# Mutating a minibinder against a molybdenum-binding periplasmic protein

The target was a molybdenum-binding periplasmic protein from Gammaproteobacteria, and the binder was a 93-residue miniprotein. All structures and binding effects described here were computed, and none was tested experimentally.

Target sequence: MRSLALPACCASGSKPGRRARFFASANAAHPQALLQAGLAQECQGFASNQLMLTARRSPDNDGLDWLALLSTPRLRLATSTPGCDPSGDYTWQLFARIEARYPGLGNAMAGRAQQLVGGRDSLSVPPGEIAGAWLIRQNLADLFIGYAHYGPALATCDDLRTLTIPAPWNIRCDYQLARLRADPAALALYRFILGDVGQGYLRQAGFMPFSDAA

Starting design: MSRRRRRREELEEMRREVQEFLDRGKEIVVPIGRLRVRLRKDDGKLIVEVQREDDDDDEESEEEEMGALRIILFLIRRLFPDARGRIYIRPLR

Backbone model:
């Protein structure tokens, strides 16, 4: 069980002129806790991410879709580390969804996956490298499951193939924003992030916009 | 008349509101886990700084912090394309 704590800037009110206007988190519980404590004026999701599959290009594999690749035992599958990194937690949720639909298959993926990054004893990915690309190029893996927002950066690589994991299977990582003050600057920036302009920029950057359809 | 014109007018209004706030000498702080993104004006220039409050690098959530940080910095650069930024990662005292 993870413990939740308010950010230090929200708890430290003694320093003049240093009060936070926003709080952003990949964990929705933090902004919601601020709202419930009366420390935030509003809370809303502003962006989301999901999983993506990266694969080494090869003649043997280029005709396979995402599920076929993951179902091929000879291909070395690398992931992040569940319990240590949310990407790893989401990956195991993906395997569970596959298992529920195709008994035996999700468990086989989970059993052969190598948790090469994101944990305390994991490999250190060099600064500036994207984990999936680096692992494959180092010949440590043939497949990697990671965040979809890296997709645009990897899509231009001749040696790699990026594959969308379809929505019914994928796991959403939601980013939420809490507005801490009611002043006009806080509202203007809050509205920019949540409005059509800011959301358009997020789509260009590879993130899924967060939108609660009414 | 189009969505493009409406978006442009809204963007300019949002810029003005934020800049007027900063012109009064105030600071906007966006905490992201242990990171703090600070917007302020110094000698008429918009400064964007990133600071880490905790210098312990063996902890969890660094990938989540960097993901959210990238989003926030990207959005700030789109709102203020001429912003001058320095990235500092340093411990709090």
């Amino acid at each position: 069980m993870r413990s939740l704590a308010l950010p230090a800037c929200c708890a430290s009110g003694s320093k003049p002129g240093r009060r936070a206007r926003f709080f952003a988190s990949a964990n929705a519980a933090h902004p919601q806790a601020l709202l419930q404590a009366g420390l935030a004026q509003e809370c809303q999701g502003f962006a989301s991410n999901q999983l993506m599959l990266t694969a080494r290009r090869s003649p043997d594999n280029d005709g396979l879709d995402w599920l076929a690749l993951l179902s091929t035992p000879r291909l070395r599958l690398a992931t992040s580390t569940p319990g240590c990194d949310p990407s790893g937690d989401y990956t195991w949720q993906l395997f569970a969804r596959i298992e529920a639909r195709y008994p035996g298959l999700g468990n086989a993926m989970a059993g052969r996956a190598q948790q090469l990054v994101g944990g305390r004893d994991s490999l250190s990915v060099p600064p500036g490298e994207i984990a999936g690309a680096w692992l494959i190029r180092q010949n440590l893996a043939d497949l990697f499951i990671g965040y979809a927002h890296y997709g645009p950066a990897l899509a231009t690589c001749d040696d790699l193939r990026t594959l969308t994991i379809p929505a019914p299977w994928n796991i959403r990582c939601d980013y939420q924003l809490a507005r801490l003050r009611a002043d006009p600057a806080a509202l203007a920036l809050y509205r920019f992030i949540l409005g059509d302009v800011g959301q358009g920029y997020l789509r260009q950057a590879g993130f899924m916009p967060f939108s609660d359809a009414a | 008349m189009s969505r493009r014109r409406r978006r442009r007018e809204e963007l300019e209004e949002m810029r003005r509101e934020v800049q007027e706030f900063l012109d009064r000498g105030k600071e906007i702080v966006v905490p992201i886990g242990r990171l703090r993104v600070r917007l302020r004006k110094d000698d008429g220039k918009l400064i964007v700084e990133v600071q880490r409050e905790d210098d312990d690098d063996d902890e969890e959530s660094e990938e989540e912090e960097m993901g959210a940080l990238r989003i926030i910095l990207f959005l700030i650069r789109r709102l203020f394309p001429d912003a001058r930024g320095r990235i500092y990662i340093r411990p709090l005292r």

The binder's second helix laid Ile71, Phe74, Leu75 and Leu79 across a largely nonpolar target surface that included Phe46, Tyr175, Phe192, Tyr201 and Leu202. Its first helix met the target from Asp183 to Val197, while its first strand ran beside the target loop carrying Phe22 and Phe23. Each trial mutated the working design, the best so far, and only predicted improvements were carried forward.

## Trial 1: Phe21Met

Phe21Met, placed in the working design, shifted predicted binding unfavorably. The phenylalanine, in the first helix, had rested against target Asp183 and Ala185. With methionine, the binder could not be placed reliably, suggesting that a flexible chain substituted poorly for a flat ring.

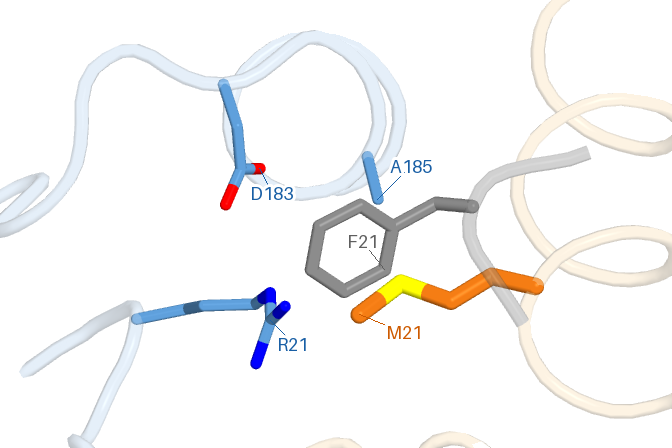
Phe21Met near target Arg21, Asp183 and Ala185, with the old side chain gray, the new one orange and target residues blue. Here and below, any dashes link polar atoms that lie close in one sampled model; the text goes by what most predictions agree on, which may be fewer bonds.

## Trial 2: Leu75Trp + Arg78Asn

With Leu75Trp + Arg78Asn, predicted binding fell sharply. In the second helix, Leu75 had nestled among target Phe192, Ile193, Gly198 and Leu202, and Arg78 had lain against target Tyr201. No dependable pose remained. Tryptophan may have overfilled the pocket, or asparagine may have been too short to cover the tyrosine.

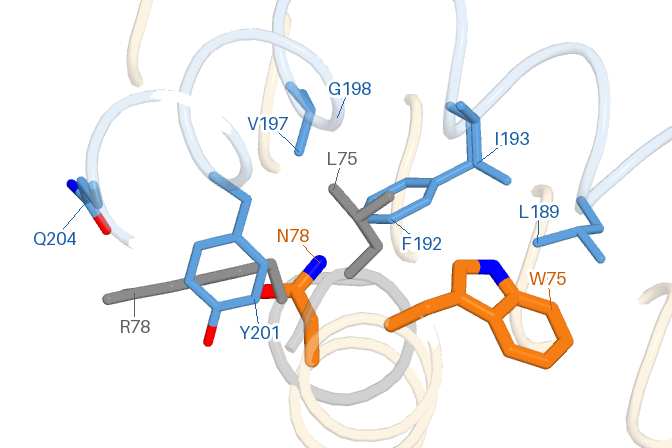
Leu75Trp + Arg78Asn with target residues including Phe192, Ile193, Gly198 and Tyr201.

## Trial 3: Gly67Arg + Leu75Val

Bearing Gly67Arg + Leu75Val, the binder was predicted to bind much less strongly, and its placement became uncertain. Valine probably could not reach as far into the target pocket as leucine. However, Gly67, in the same helix and without a steady contact, also acquired a bulky charged side chain, so either mutation could have been responsible.

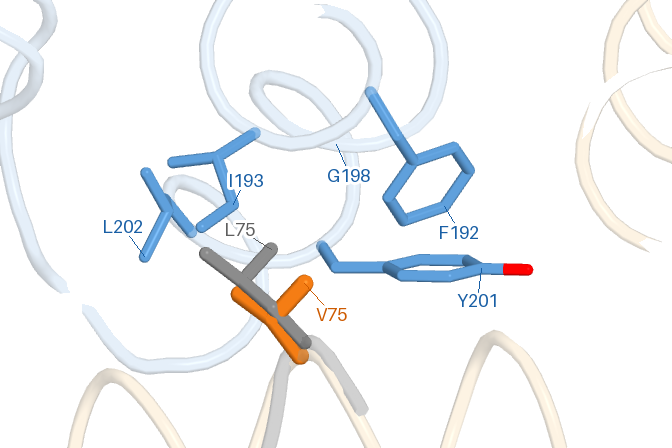
Leu75Val among target Phe192, Ile193, Gly198, Tyr201 and Leu202.

## Trial 4: Glu27Asp

Glu27Asp left predicted binding about where it was. This binder loop residue grazed target Arg18 and Arg19 as glutamate, and target Gly17, Arg18 and Arg21 as aspartate. Binder Phe21 lost its contact with target Asp183. Keeping the negative charge near these arginines may have made chain length unimportant.

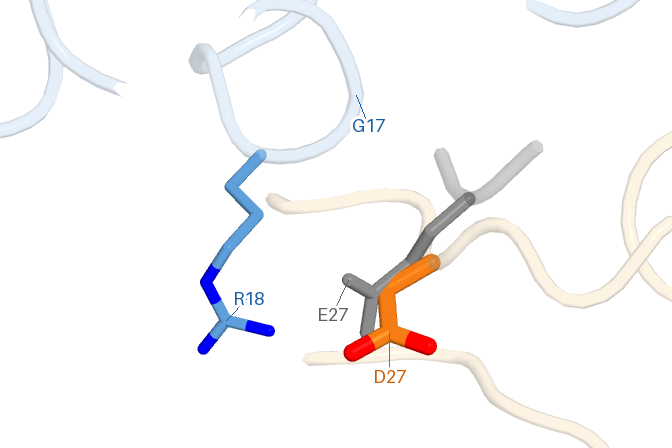
Glu27Asp beside target Gly17 and Arg18.

## Trial 5: Glu64Gln + Phe74Asp

Predicted binding dropped steeply with Glu64Gln + Phe74Asp, and no reliable pose emerged. In the second helix, Glu64 had touched target Ala26 and Pro86, while Phe74 had covered target Tyr201 and Ala205. Replacing a ring with a charge on that nonpolar patch seemed the likelier cause, although neither mutation was tried alone.

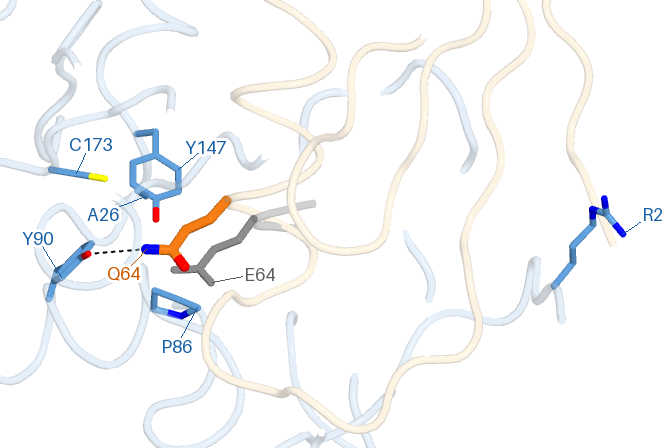
Glu64Gln with target residues including Ala26, Pro86 and Tyr90.

## Trial 6: Arg40Tyr

Bearing Arg40Tyr, the binder was predicted to bind more strongly, and this became the working design. Neither residue at this second-strand position made a steady target contact. Elsewhere, binder Phe74 gained target Leu202 and binder Glu64 lost target Pro86. The contacts did not clearly explain the gain, which may have been indirect.

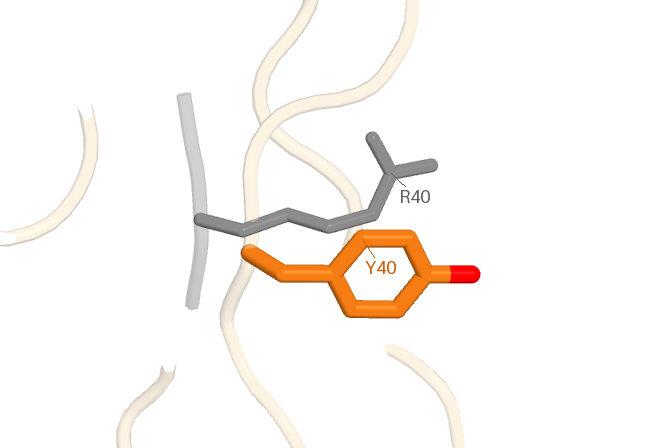
Arg40Tyr, with no target residue close enough to be drawn.

## Trial 7: Phe21Lys + Asp56Pro

Phe21Lys + Asp56Pro shifted predicted binding very unfavorably, leaving no trustworthy pose. Lysine, like methionine earlier, removed the ring that had met target Asp183 and Ala185. Asp56, in a binder loop, had no steady target contact, but proline could have strained the backbone there.

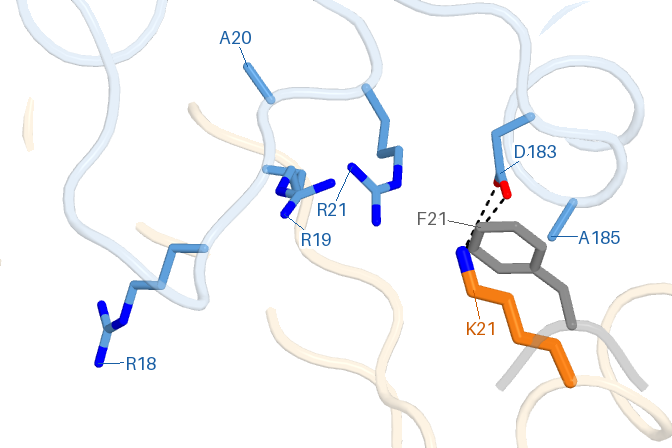
Phe21Lys near target Arg18 through Arg21, Asp183 and Ala185.

## Trial 8: Phe74Lys + Leu75Ile

With Phe74Lys + Leu75Ile, predicted binding went far down and the pose was again uncertain. Lysine brought charge to where Phe74 had covered target Tyr201, Leu202 and Ala205. Isoleucine kept position 75 nonpolar, but its branch near the backbone may have fitted the pocket poorly. Their effects could not be separated.

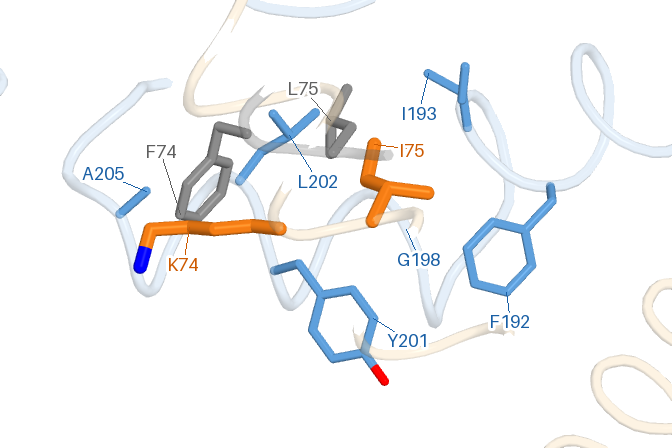
Phe74Lys + Leu75Ile with target residues including Phe192, Tyr201, Leu202 and Ala205.

## Trial 9: Val30Ile

Bearing Val30Ile, the binder had essentially unchanged predicted strength. In the first strand, valine had leaned on target Phe22, whereas isoleucine only brushed target Ala24. Binder Val18 and Ile28 both picked up target Leu189, perhaps offsetting that loss.

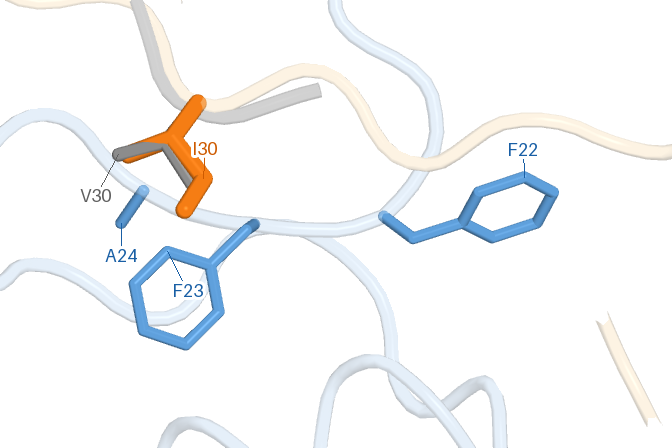
Val30Ile beside target Phe22, Phe23 and Ala24.

## Trial 10: Val29Leu

Val29Leu made little difference to predicted binding. Valine, in the first strand, had skimmed target Arg19 through Phe22. Leucine settled against target Cys9 and Ala20, and its backbone hydrogen-bonded to those of target Arg21 and Phe22. Binder Glu63 also approached the like-charged target Asp85, which may have cancelled any benefit.

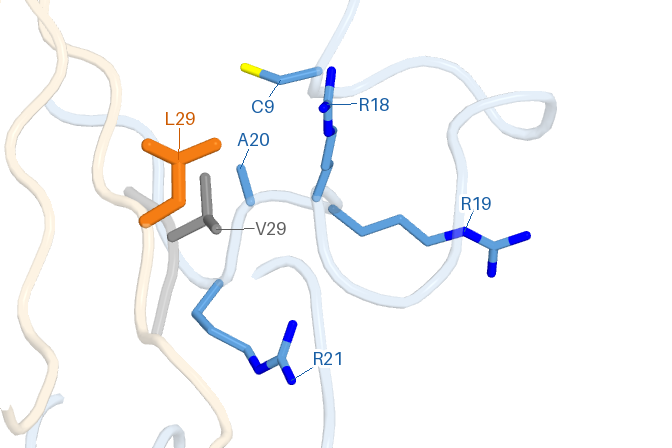
Val29Leu near target Cys9 and Arg18 through Arg21.

## Trial 11: Arg78Leu + Leu79Phe

Predicted binding went down with Arg78Leu + Leu79Phe. Leucine at 78 still met target Tyr201, and phenylalanine at 79 added target Leu189 to the existing Phe192 contact. However, binder Glu17, Ile72 and Leu75 lost target Ala188, Phe46 and Gly198, respectively. The larger ring may have unseated the second helix, though the loss of arginine could also have mattered.

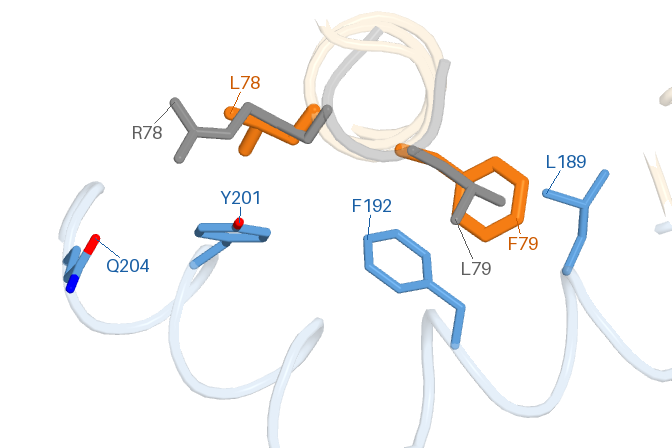
Arg78Leu + Leu79Phe with target Leu189, Phe192, Tyr201 and Gln204.

## Trial 12: Phe21Tyr + Arg36Leu

Bearing Phe21Tyr + Arg36Leu, the binder was expected to bind about as strongly as before. Tyrosine preserved the contacts with target Asp183 and Ala185 and added hydrogen bonds to target Arg21 and Asp183. Position 36, in the second strand, remained marginal beside target Cys9. The ring appeared sufficient at 21, perhaps because the new bonds merely replaced bonds to water.

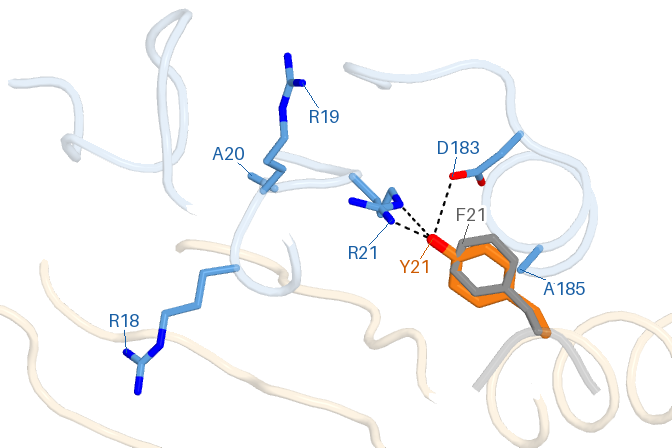
Phe21Tyr with target residues including Arg21, Asp183 and Ala185.

## Trial 13: Ile28Ala + Val29Ser

Ile28Ala + Val29Ser shifted predicted binding strongly for the worse. Ile28 had lightly touched target Phe22, Ala185 and Leu189, while alanine only grazed target Arg19 and Arg21. Ser29 made a backbone hydrogen bond with target Arg21, but the binder moved and its Phe74 lost target Leu202. Removing nonpolar bulk may have loosened the first strand.

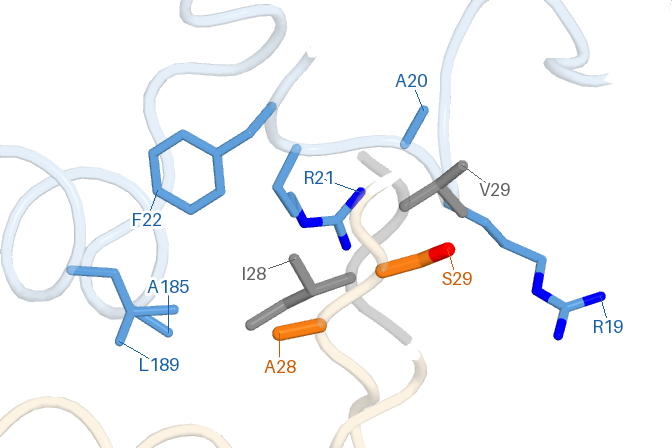
Ile28Ala + Val29Ser with target Arg19 through Phe22, Ala185 and Leu189.

## Trial 14: Arg36Ser

With Arg36Ser, predicted binding stayed put. The arginine's faint contacts with target Ala8 and Cys9 disappeared, and binder Ile32 gained target Ala24. Together with the leucine variant, this suggested that position 36 contributed little.

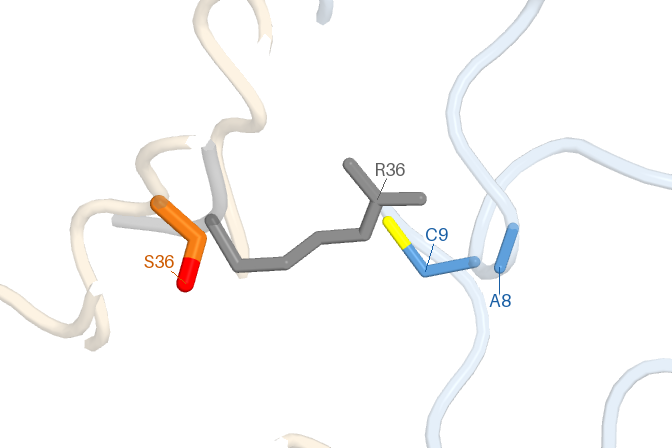
Arg36Ser near target Ala8 and Cys9.

## Trial 15: Lys26Glu + Glu64Arg

Bearing Lys26Glu + Glu64Arg, the binder was predicted to bind more strongly, and both mutations joined the working design. Glu64 had touched target Ala26, whereas arginine lay against target Pro86 and formed a salt bridge with target Asp89. The pose shifted, bringing binder Ile32 to target Ala24 and binder Ile71 to target Leu202. Charge pairing was a plausible cause, but the loop mutation at 26, which made no steady contact, could also have contributed.

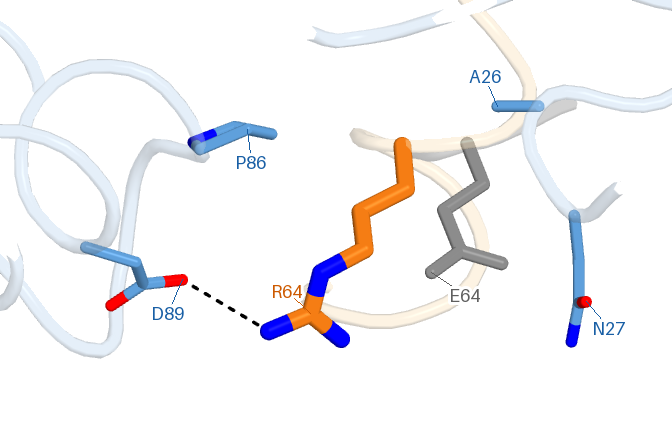
Glu64Arg with target Ala26, Asn27, Pro86 and Asp89.

## Trial 16: Ala68Thr + Leu69Ala

Ala68Thr + Leu69Ala shifted predicted binding favorably, and the pair was carried forward. In the second helix, Ala68 had met target Ser25 and Tyr175, while threonine kept only the tyrosine. Position 69 had no steady contact before or after. The binder moved again, and its Ile71 and Phe74 lost target Leu202. These contacts did not account for the improvement.

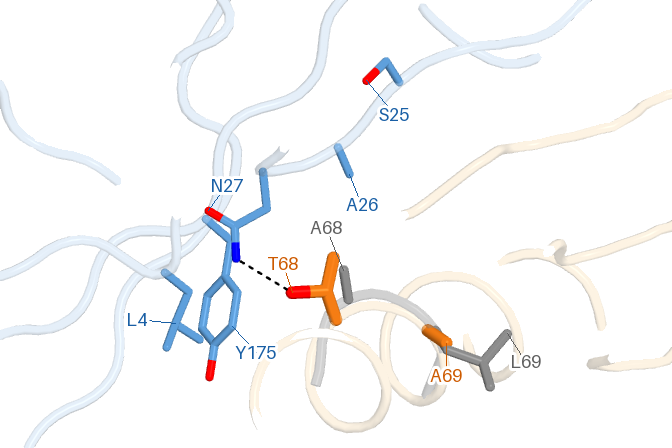
Ala68Thr + Leu69Ala with target residues including Ser25, Ala26 and Tyr175.

## Trial 17: Glu60Leu + Arg78Lys

Predicted binding held steady with Glu60Leu + Arg78Lys. Leucine removed a second-helix negative charge near target Asp89 and touched target Cys84 instead. Lysine lay against target Tyr201 as arginine had, suggesting that either long, positive side chain could serve there.

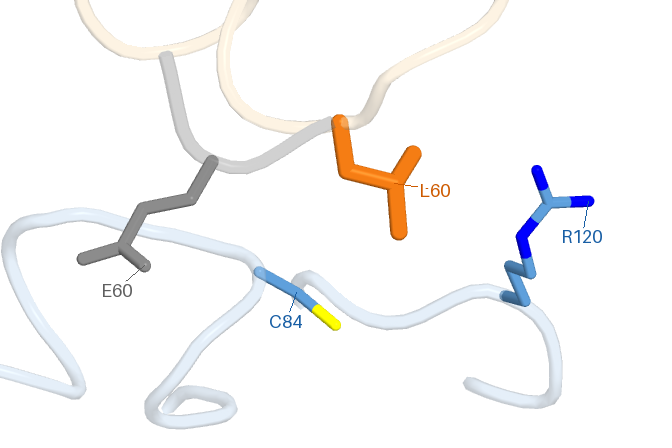
Glu60Leu near target Cys84 and Arg120, with the old binder laid onto the new pose.

## Trial 18: Glu17Val + Ser61Glu

Bearing Glu17Val + Ser61Glu, the binder kept roughly the same predicted strength. Valine, in the first helix, retained glutamate's contact with target Pro184 and added target Ala188. Position 61, in the second helix, made no steady contact with either side chain. The added nonpolar contact was apparently too peripheral to matter.

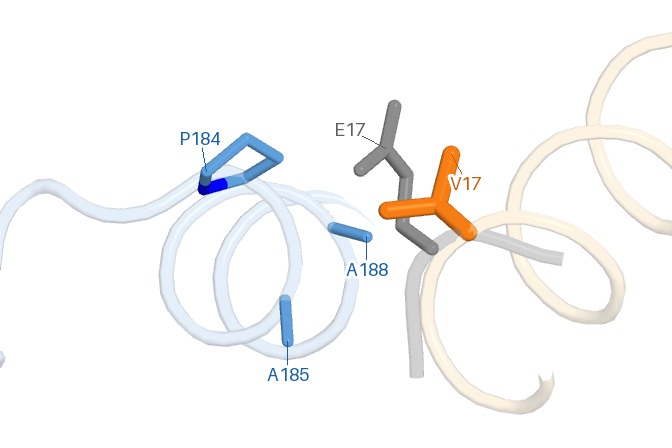
Glu17Val beside target Pro184, Ala185 and Ala188.

## The resulting design

The best design came from trial 16 and carried Lys26Glu + Arg40Tyr + Glu64Arg + Ala68Thr + Leu69Ala. It was predicted to bind far better than the starting design, with a confidently modeled interface.

Final sequence: MSRRRRRREELEEMRREVQEFLDRGEEIVVPIGRLRVRLYKDDGKLIVEVQREDDDDDEESEEREMGTARIILFLIRRLFPDARGRIYIRPLR

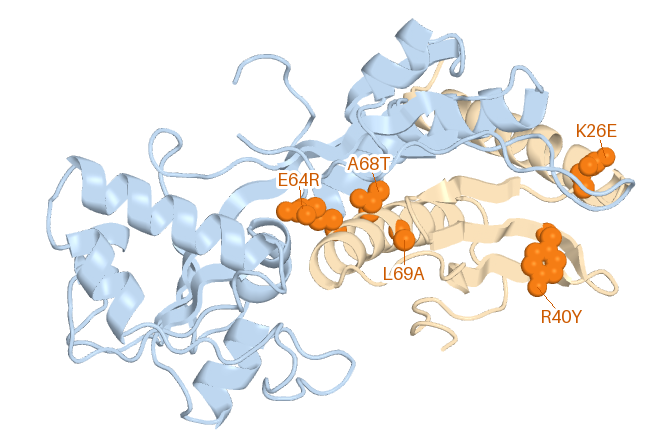
The final complex, with the target pale blue, the binder pale orange and the side chains that differ from the start as orange spheres.

## What this target wants from a binder

The predictions favored a nonpolar helix face, with binder Ile71 against target Phe46, Tyr175 and Phe207, Phe74 over target Tyr201, and Leu75 and Leu79 at target Phe192. Every design that charged position 74 or replaced Leu75 fared far worse, although each carried another mutation. Binder Leu11 and Met14 also covered target Phe192 but were never varied.

Around this core, the models preferred an aromatic ring at binder position 21, nonpolar bulk at 28 and 29, and arginine or lysine at 78. They also favored the combinations containing Arg64 and Thr68, along with Tyr40 away from the interface. Arg64's salt bridge was a tentative explanation, since the final model showed that residue only against target Pro86 and instead paired binder Glu59 with target Arg120.

Extra contacts at binder positions 17, 21 and 29 brought no predicted gain. The changes to avoid, on these predictions, were removing the ring at 21, shrinking the first strand's nonpolar residues together, and adding charge or bulk to the helix's nonpolar core.